# Minibinder variants against a Fido domain-containing protein

The target was a Fido domain-containing protein from Lactobacillales.

Target sequence: MNFLTENNLITINAYLIQRYSPGEDVGVKVPEALDMTVNSVHTSLFGEEMYPTLFDKSAVLFINLIKKHCFYNANKRTAYHALATFLQMNNYEILLETDDAVEFCVMVATWDDEFDILKKKVRNTIKDNSKALDV

Starting binder sequence: MTEAAREFLAVLRRAGLSSPEILNNAHLLFVLFELHGEMTEEEFAAYLRAAGLSEEQVEAAIRYVRELKRRRAQ

Structure prediction before any mutation:
């Protein structure tokens, strides 16, 4: 499985700001949050991975990028493009239309209930809207 | 990793790129280029240079993505 690095996420954020909102500040606002976000997909307890599948890992990455506000700007847009990039690096393509992708980001950003419910909802949304690229 | 991504990285390794870190960044940039139809070849080349690719490696990368486009257009 291929993983995104902190430098990869910084590159995505910078690209999106330069392309779509060039007046906004580029950069990492909360370096500790970014470090935690990258490492949290590998979390294990008692020798078991908490996020064992690609879709479990994708869900926790996406949620944390939206909620932790690692960057000065473009946090939601960075999160969605990071999700799409992570999936494609691992032979999957997410097939959400633009309006659905925006609603998905907003649902995560405004979620105010149990994390386990959100995680399962996000994982299932990603899985149900992704297809394998190679045979 | 997709077949196109494997081929892309093999082209870069053939052109002398051995750094695991730079190869990882080149893989990311290739994926971004594939996802964003709006990224020009000039922009892609500039990102590859900033990631640490030599001019020969950038030239090999651009030649490969042009060949890939021709292959897919058929």
């Amino acid at each position: 499985m291929n993983f995104l690095t902190e430098n990869n996420l910084i590159t995505i954020n910078a690209y999106l700001i330069q392309r779509y909102s060039p007046g906004e500040d580029v950069g990492v606002k909360v370096p500790e949050a970014l470090d935690m976000t990258v490492n949290s997909v590998h979390t294990s307890l008692f020798g078991e991975e908490m996020y064992p599948t690609l879709f479990d890992k994708s869900a926790v990455l996406f949620i944390n990028l939206i909620k932790k506000h690692c960057f000065y700007n473009a946090n939601k847009r960075t999160a969605y493009h990071a999700l799409a990039t992570f999936l494609q690096m691992n032979n999957y393509e997410i097939l959400l239309e633009t309006d659905d992708a925006v609603e998905f980001c907003v649902m995560v950003a405004t979620w105010d209930d149990e994390f386990d419910i959100l995680k399962k909802k996000v994982r299932n949304t990603i899985k149900d809207n992704s297809k394998a690229l190679d045979v | 990793m997709t077949e196109a991504a494997r081929e892309f990285l093999a082209v870069l390794r053939r052109a002398g790129l051995s750094s695991p870190e730079i190869l990882n960044n080149a893989h990311l940039l290739f994926v971004l280029f594939e996802l964003h139809g709006e990224m020009t070849e000039e922009e892609f080349a500039a990102y590859l240079r900033a990631a640490g690719l030599s001019e020969e490696q950038v030239e090999a990368a651009i030649r490969y993505v042009r060949e890939l486009k021709r292959r897919r257009a058929q």

All structures and outcomes here were computed predictions, and none was tested experimentally.

## 1. R6E and L32Q

With R6E and L32Q, the binder was predicted to bind far more weakly than the starting design. Binder R6, in helix 1, had made no steady contact with the target, while L32, in helix 2, had rested against target I12. The variant could not be placed reliably on the target. A polar amide may have been a poor partner for isoleucine, but the charge reversal at position 6 could also have contributed. The starting design remained the running best.

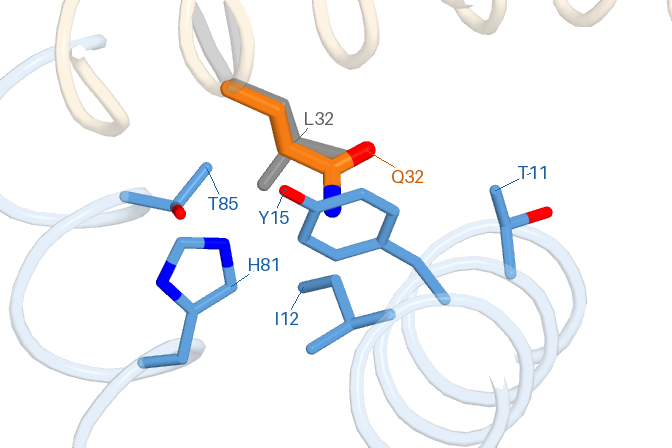
L32Q near target T11, I12, Y15, H81 and T85, with the old side chain gray, the new one orange and target residues blue. These views use one predicted model apiece and draw its polar contacts as dashes; the text counts only contacts that most of the models share.

## 2. N24D and L32N

In the N24D and L32N variant, the modelled interaction with the target was weakened. Binder N24, in helix 2, had hydrogen-bonded to target N8, and aspartate removed its side-chain donor while adding a charge. L32N again put a polar group where leucine had met target I12. No dependable binding arrangement emerged. Both variants at position 32 were consistent with a need for a nonpolar residue, though neither isolated it.

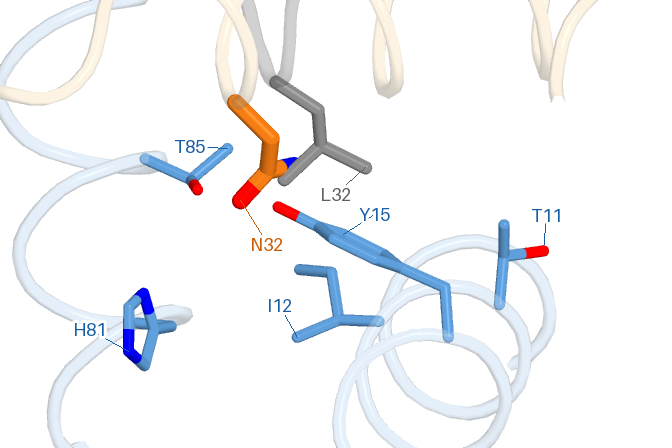
L32N with target T11, I12, Y15, H81 and T85.

## 3. H36V

The H36V variant was compared with the running best, and its predicted binding was judged worse. Binder H36, in the loop after helix 2, had lain against target Y15 and H81 and hydrogen-bonded to H81. Valine offered neither a flat ring nor a polar side-chain atom, which may explain why the variant's position on the target was uncertain.

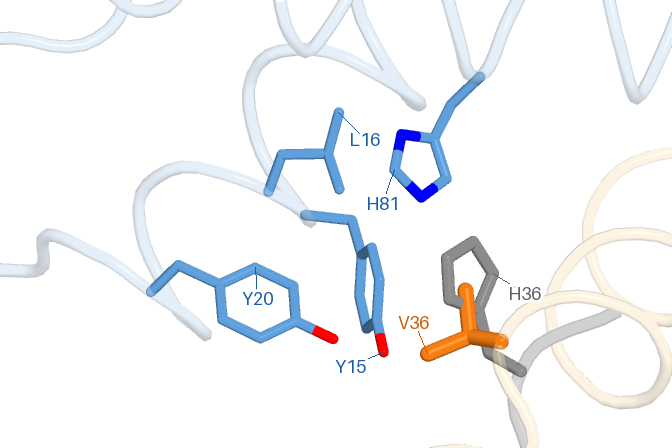
H36V with target Y15, L16, Y20 and H81.

## 4. N24Q

The N24Q change greatly boosted predicted affinity for the target. Binder Q24 kept the hydrogen bond to target N8 and added one to the backbone of target F3. Glutamine carries the same amide as asparagine on a chain one carbon longer, and that reach probably let it bridge the target's N-terminal loop and the adjoining helix. Elsewhere, binder H27 gained contact with target N2, while binder E38 lost its salt bridge to target R19. This variant became the running best, and Q24 was carried forward.

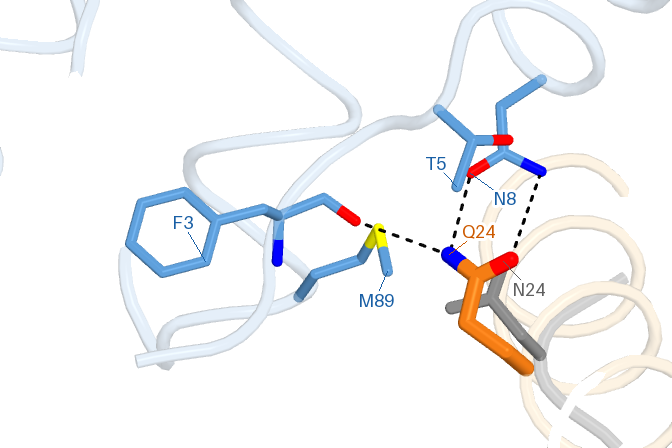
N24Q with target F3, T5, N8 and M89.

## 5. H36N

When H36N was applied, predicted binding went down sharply. Binder N36 touched and hydrogen-bonded to target Y15 but no longer reached target H81. Nearby, binder E38 regained its salt bridge to target R19 but lost its hydrogen bond to target Y20, and binder E43 lost its salt bridge to R19. Binder L28 gained contact with target T85. Taken with H36V, this suggested that polarity alone was insufficient and that the histidine ring mattered for spanning Y15 and H81.

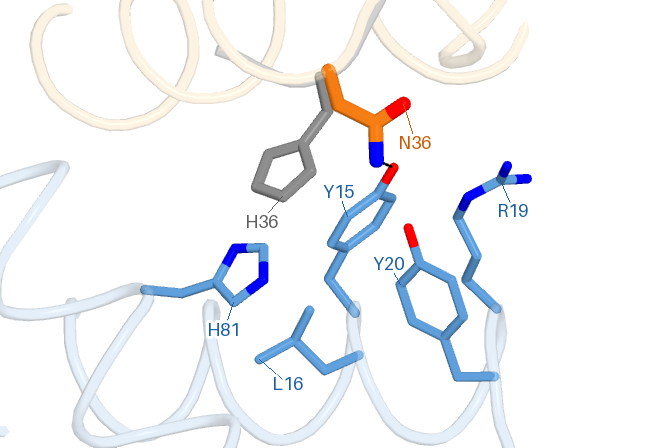
H36N with target Y15, L16, R19, Y20 and H81.

## 6. T2V and Q24I

Set against the running best, the T2V and Q24I variant ranked much lower for predicted binding. Binder T2, in the N-terminal loop, had hydrogen-bonded to target N91 through its backbone, which valine could in principle also do. Isoleucine at position 24, however, could not replace the amide's bonds to target F3 and N8. That was the more obvious chemical loss, but the changes were not separated and the modelled complex was unreliable.

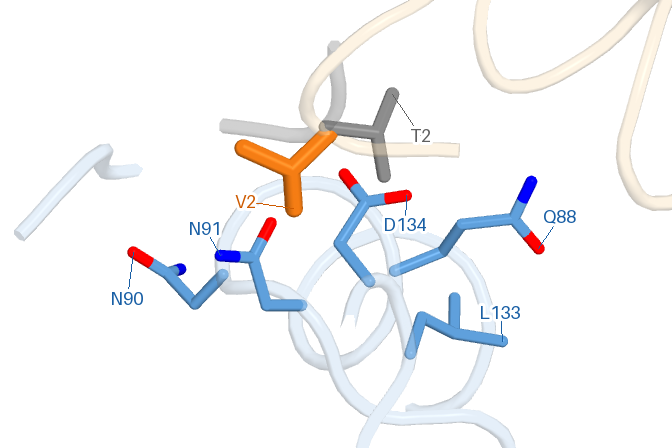
T2V, with the variant laid onto the earlier design's pose, near target Q88, N90, N91, L133 and D134.

## 7. Q24L and E38R

The binder carrying Q24L and E38R was expected to bind much more weakly than the running best. Leucine again removed the amide that bonded to target F3 and N8. Binder E38, in the loop before helix 3, had hydrogen-bonded to target Y20, leaned on target R19 and bonded to it through the backbone. Arginine there would bring a positive charge close to R19, inviting repulsion. Either change could explain why no trustworthy placement was found.

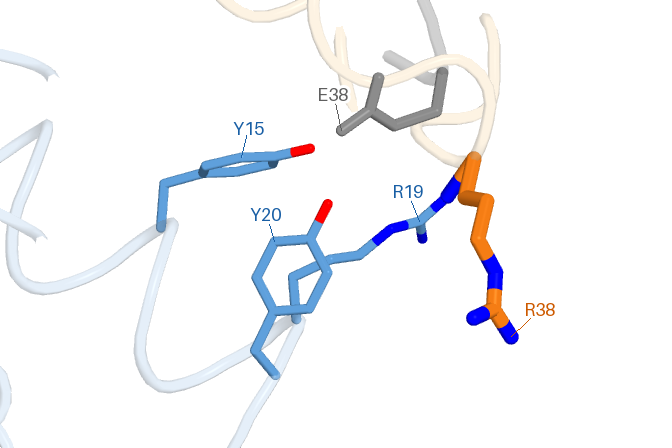
E38R with target Y15, R19 and Y20.

## 8. E3R and L28I

In the E3R and L28I variant, the computed interaction was greatly weakened. In helix 1, binder R3 formed a salt bridge to target D134 in place of E3's backbone hydrogen bond, and binder R6 gained a hydrogen bond to the backbone of target V135.

In helix 2, binder L28 had sat against target N8, T11 and I12. I28 kept N8 but traded T11 and I12 for L4 and M89. Binder H27 also lost target N2, and binder V31 lost target M89. The new polar contacts apparently did not offset the disturbed packing along helix 2.

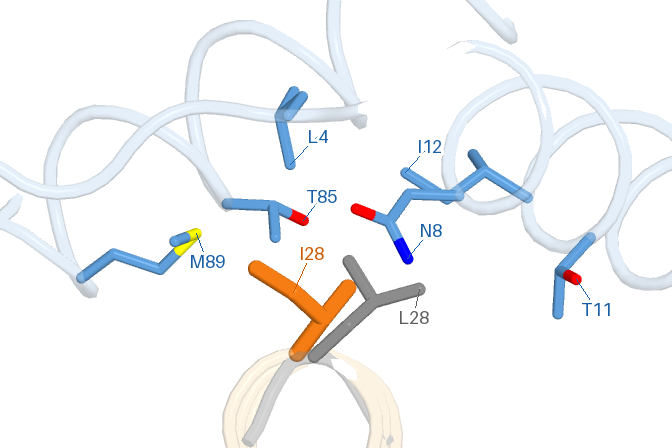
L28I with target L4, N8, T11, I12, T85 and M89.

## 9. L35A

The L35A variant was assessed against the running best, and its predicted binding was judged far worse. Binder L35, at the end of helix 2, had nestled against target A84, T85 and Q88. Alanine's methyl group was probably too small to cover this stretch of target helix, and the binder had no well-defined position on the target.

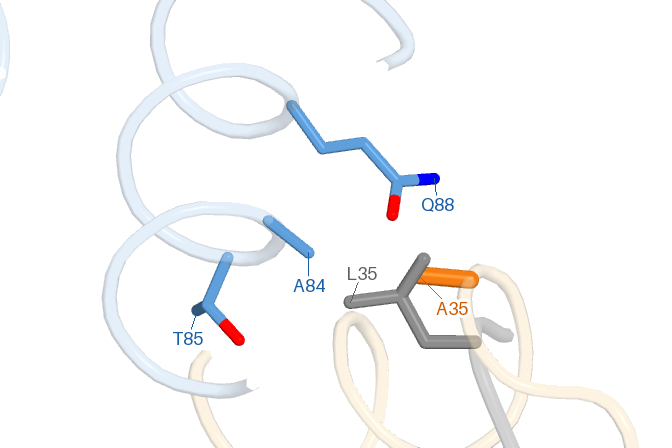
L35A with target A84, T85 and Q88.

## 10. L28I

On its own, L28I severely compromised predicted affinity. Binder L28's fit against target N8, T11 and I12 gave way to an uncertain complex, so this change did not need E3R to do harm. Isoleucine matches leucine in size and hydrophobicity but branches closer to the backbone, which suggested that shape mattered here.

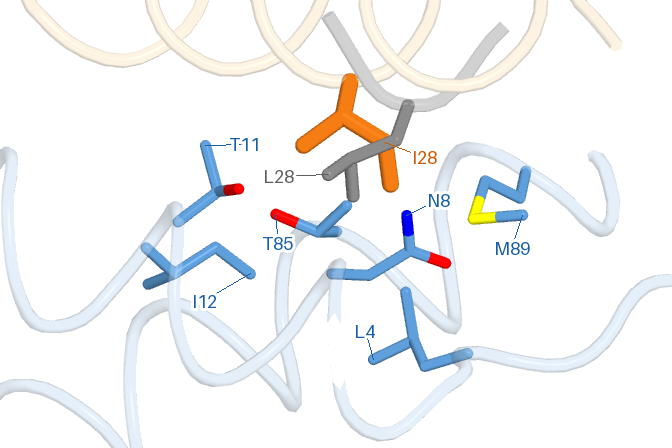
L28I alone, with target L4, N8, T11, I12, T85 and M89.

## 11. E3Q and N25D

With E3Q and N25D applied, predicted binding stayed about flat. Binder Q3 lost the backbone hydrogen bond to target D134 and only grazed target V135. In helix 2, binder D25 kept the hydrogen bond to target N8 and added one to target N7, consistent with a carboxylate accepting bonds from asparagine amides. The effects may have cancelled, or both may have been small. Neither change was carried forward.

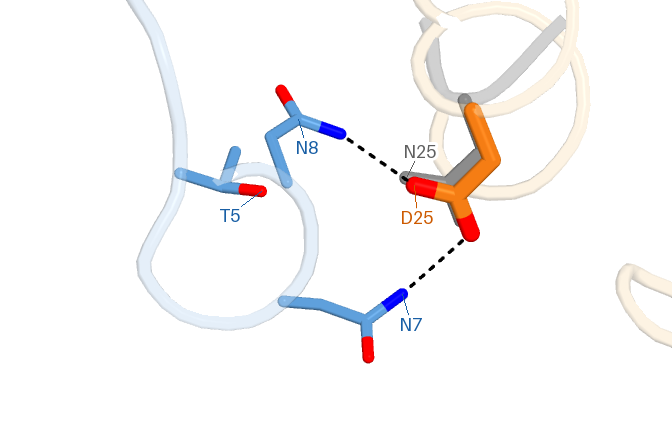
N25D with target T5, N7 and N8.

## 12. H27F

Compared with the running best, the H27F variant ranked far lower for predicted binding. Binder H27, in helix 2, had touched target N2 and M89, and the variant yielded no credible placement. Phenylalanine's larger, nonpolar ring may have fitted poorly beside N2, but the contacts did not explain a loss this large.

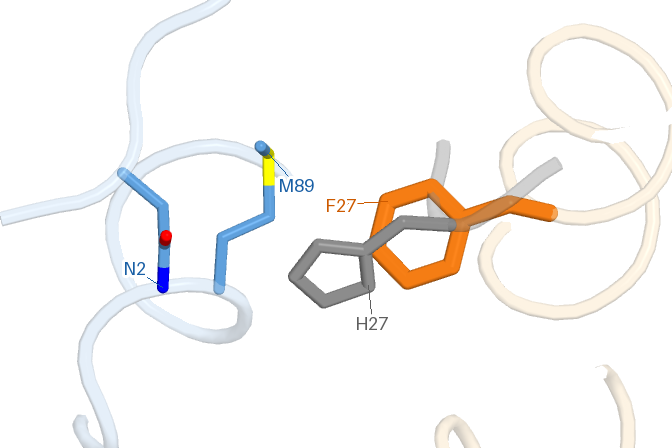
H27F with target N2 and M89.

## 13. E34L and E43L

With E34L and E43L, the binder was modelled as binding far more weakly than the running best. Binder E34, in helix 2, had only brushed target Q88, whereas E43, in helix 3, had formed a salt bridge with target R19. The variant's placement was uncertain. Losing the charge partner for R19 was a plausible cause, though leucines at two probably exposed positions may have been unfavorable in themselves.

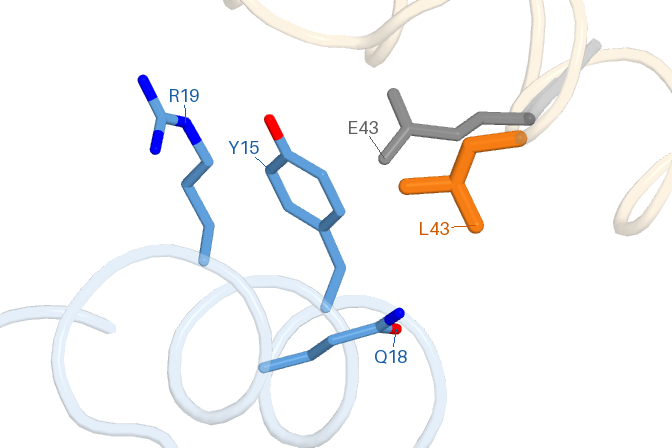
E43L with target Y15, Q18 and R19.

## 14. L28R

In the L28R variant, the predicted interaction was much weakened. Binder L28's contacts with target N8, T11 and I12 were not replaced by any reliable arrangement. Arginine would push a long, charged side chain toward a largely nonpolar patch with no acidic partner among those residues, probably at a high cost in lost hydration.

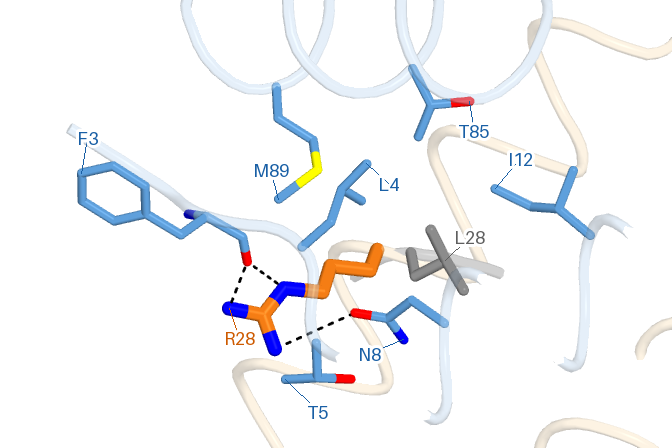
L28R with target F3, L4, T5, N8, I12, T85 and M89.

## 15. M1N and T2H

The M1N and T2H variant was weighed against the running best, and its computed binding was judged much worse. Binder M1 had hydrogen-bonded to the backbone of target M89, and both M1 and T2 had bonded to target N91. The variant could not be positioned with confidence. Because these bonds all used the binder's backbone, they did not directly explain why the side chains mattered.

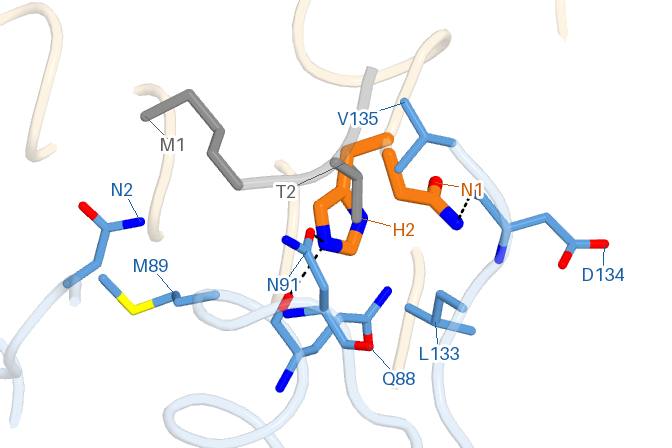
M1N and T2H with target N2, Q88, M89, N91, L133, D134 and V135.

## 16. L35A and H36A

Together, L35A and H36A heavily compromised predicted affinity. They removed the binder leucine that covered target A84, T85 and Q88 and the ring that met target Y15 and H81, leaving no dependable complex. L35A had already caused a large loss alone, so the added effect of H36A could not be read.

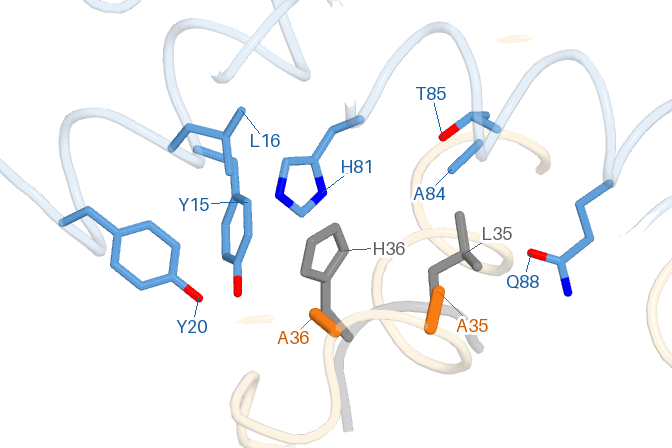
L35A and H36A with target Y15, L16, Y20, H81, A84, T85 and Q88.

## 17. L28Y and V31N

When L28Y and V31N were applied, predicted binding fell steeply. Binder L28 had met target N8, T11 and I12, and V31, a helical turn away, had met target T85, Q88 and M89. Both changes brought polar groups into this close-fitting surface, and the resulting placement was unreliable. Burying either the tyrosine hydroxyl or the asparagine amide could have been costly, so the variant did not rule out a ring at position 28.

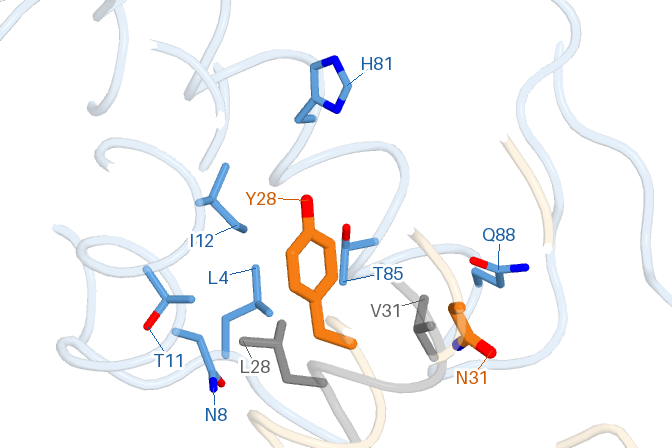
L28Y and V31N with target L4, N8, T11, I12, H81, T85 and Q88.

## 18. L28F and E38D

Set beside the running best, the L28F and E38D variant ranked far higher for predicted binding. Binder F28 kept leucine's contacts with target N8, T11 and I12 and also reached L4, T85 and M89. Its nonpolar ring seemed to fill the space between the target helices, without tyrosine's hydroxyl or isoleucine's early branch.

Binder D38 kept glutamate's contacts with target R19 and Y20, restored the salt bridge to R19 and added a hydrogen bond to target Y15. The shorter side chain may have positioned the carboxylate better. Binder M1 lost its backbone bond to target M89, and binder Y47 lost its hydrogen bond to target Q18. Both changes were kept, and neither could be credited alone.

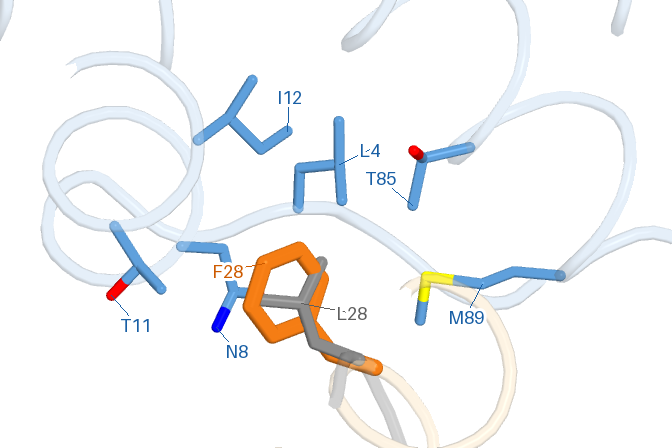
L28F with target L4, N8, T11, I12, T85 and M89.

## The resulting design

The overall best design carried N24Q, L28F and E38D. It was predicted to bind far better than the starting design, with a confidently modelled interface.

Final binder sequence: MTEAAREFLAVLRRAGLSSPEILQNAHFLFVLFELHGDMTEEEFAAYLRAAGLSEEQVEAAIRYVRELKRRRAQ

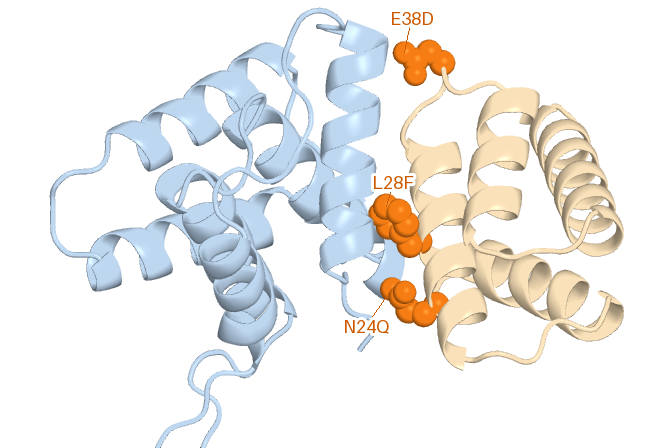
The whole final complex, with the target pale blue, the binder pale orange and the side chains that differ from the start as orange spheres.

## What the predictions favored against this target

The predictions favored a nonpolar face on binder helix 2, with F28 reaching from target L4 and I12 to T85 and M89, V31 against T85, Q88 and M89, and L35 covering A84, T85 and Q88. Isoleucine or arginine at 28 and alanine at 35 were changes to avoid. Polar replacements at 31 and 32 also fared poorly, though only alongside other changes.

At one end of this face, the clearest gain came from binder Q24, an amide long enough to bond to both target N8 and the F3 backbone. Position 25 appeared to accept asparagine or aspartate beside N8, and histidine was preferred to phenylalanine at 27. Keeping binder M1 and T2 was also favored, for unclear reasons.

At the other end, the predictions favored histidine at binder position 36, against target Y15 and H81, with M39 and Y47 also contacting Y15. Target R19 was best served by acidic partners, binder D38 and E43, with D38 also bonding to target Y15 and Y20. Variants that removed or reversed either charge were predicted to bind far more weakly, although each carried a second change.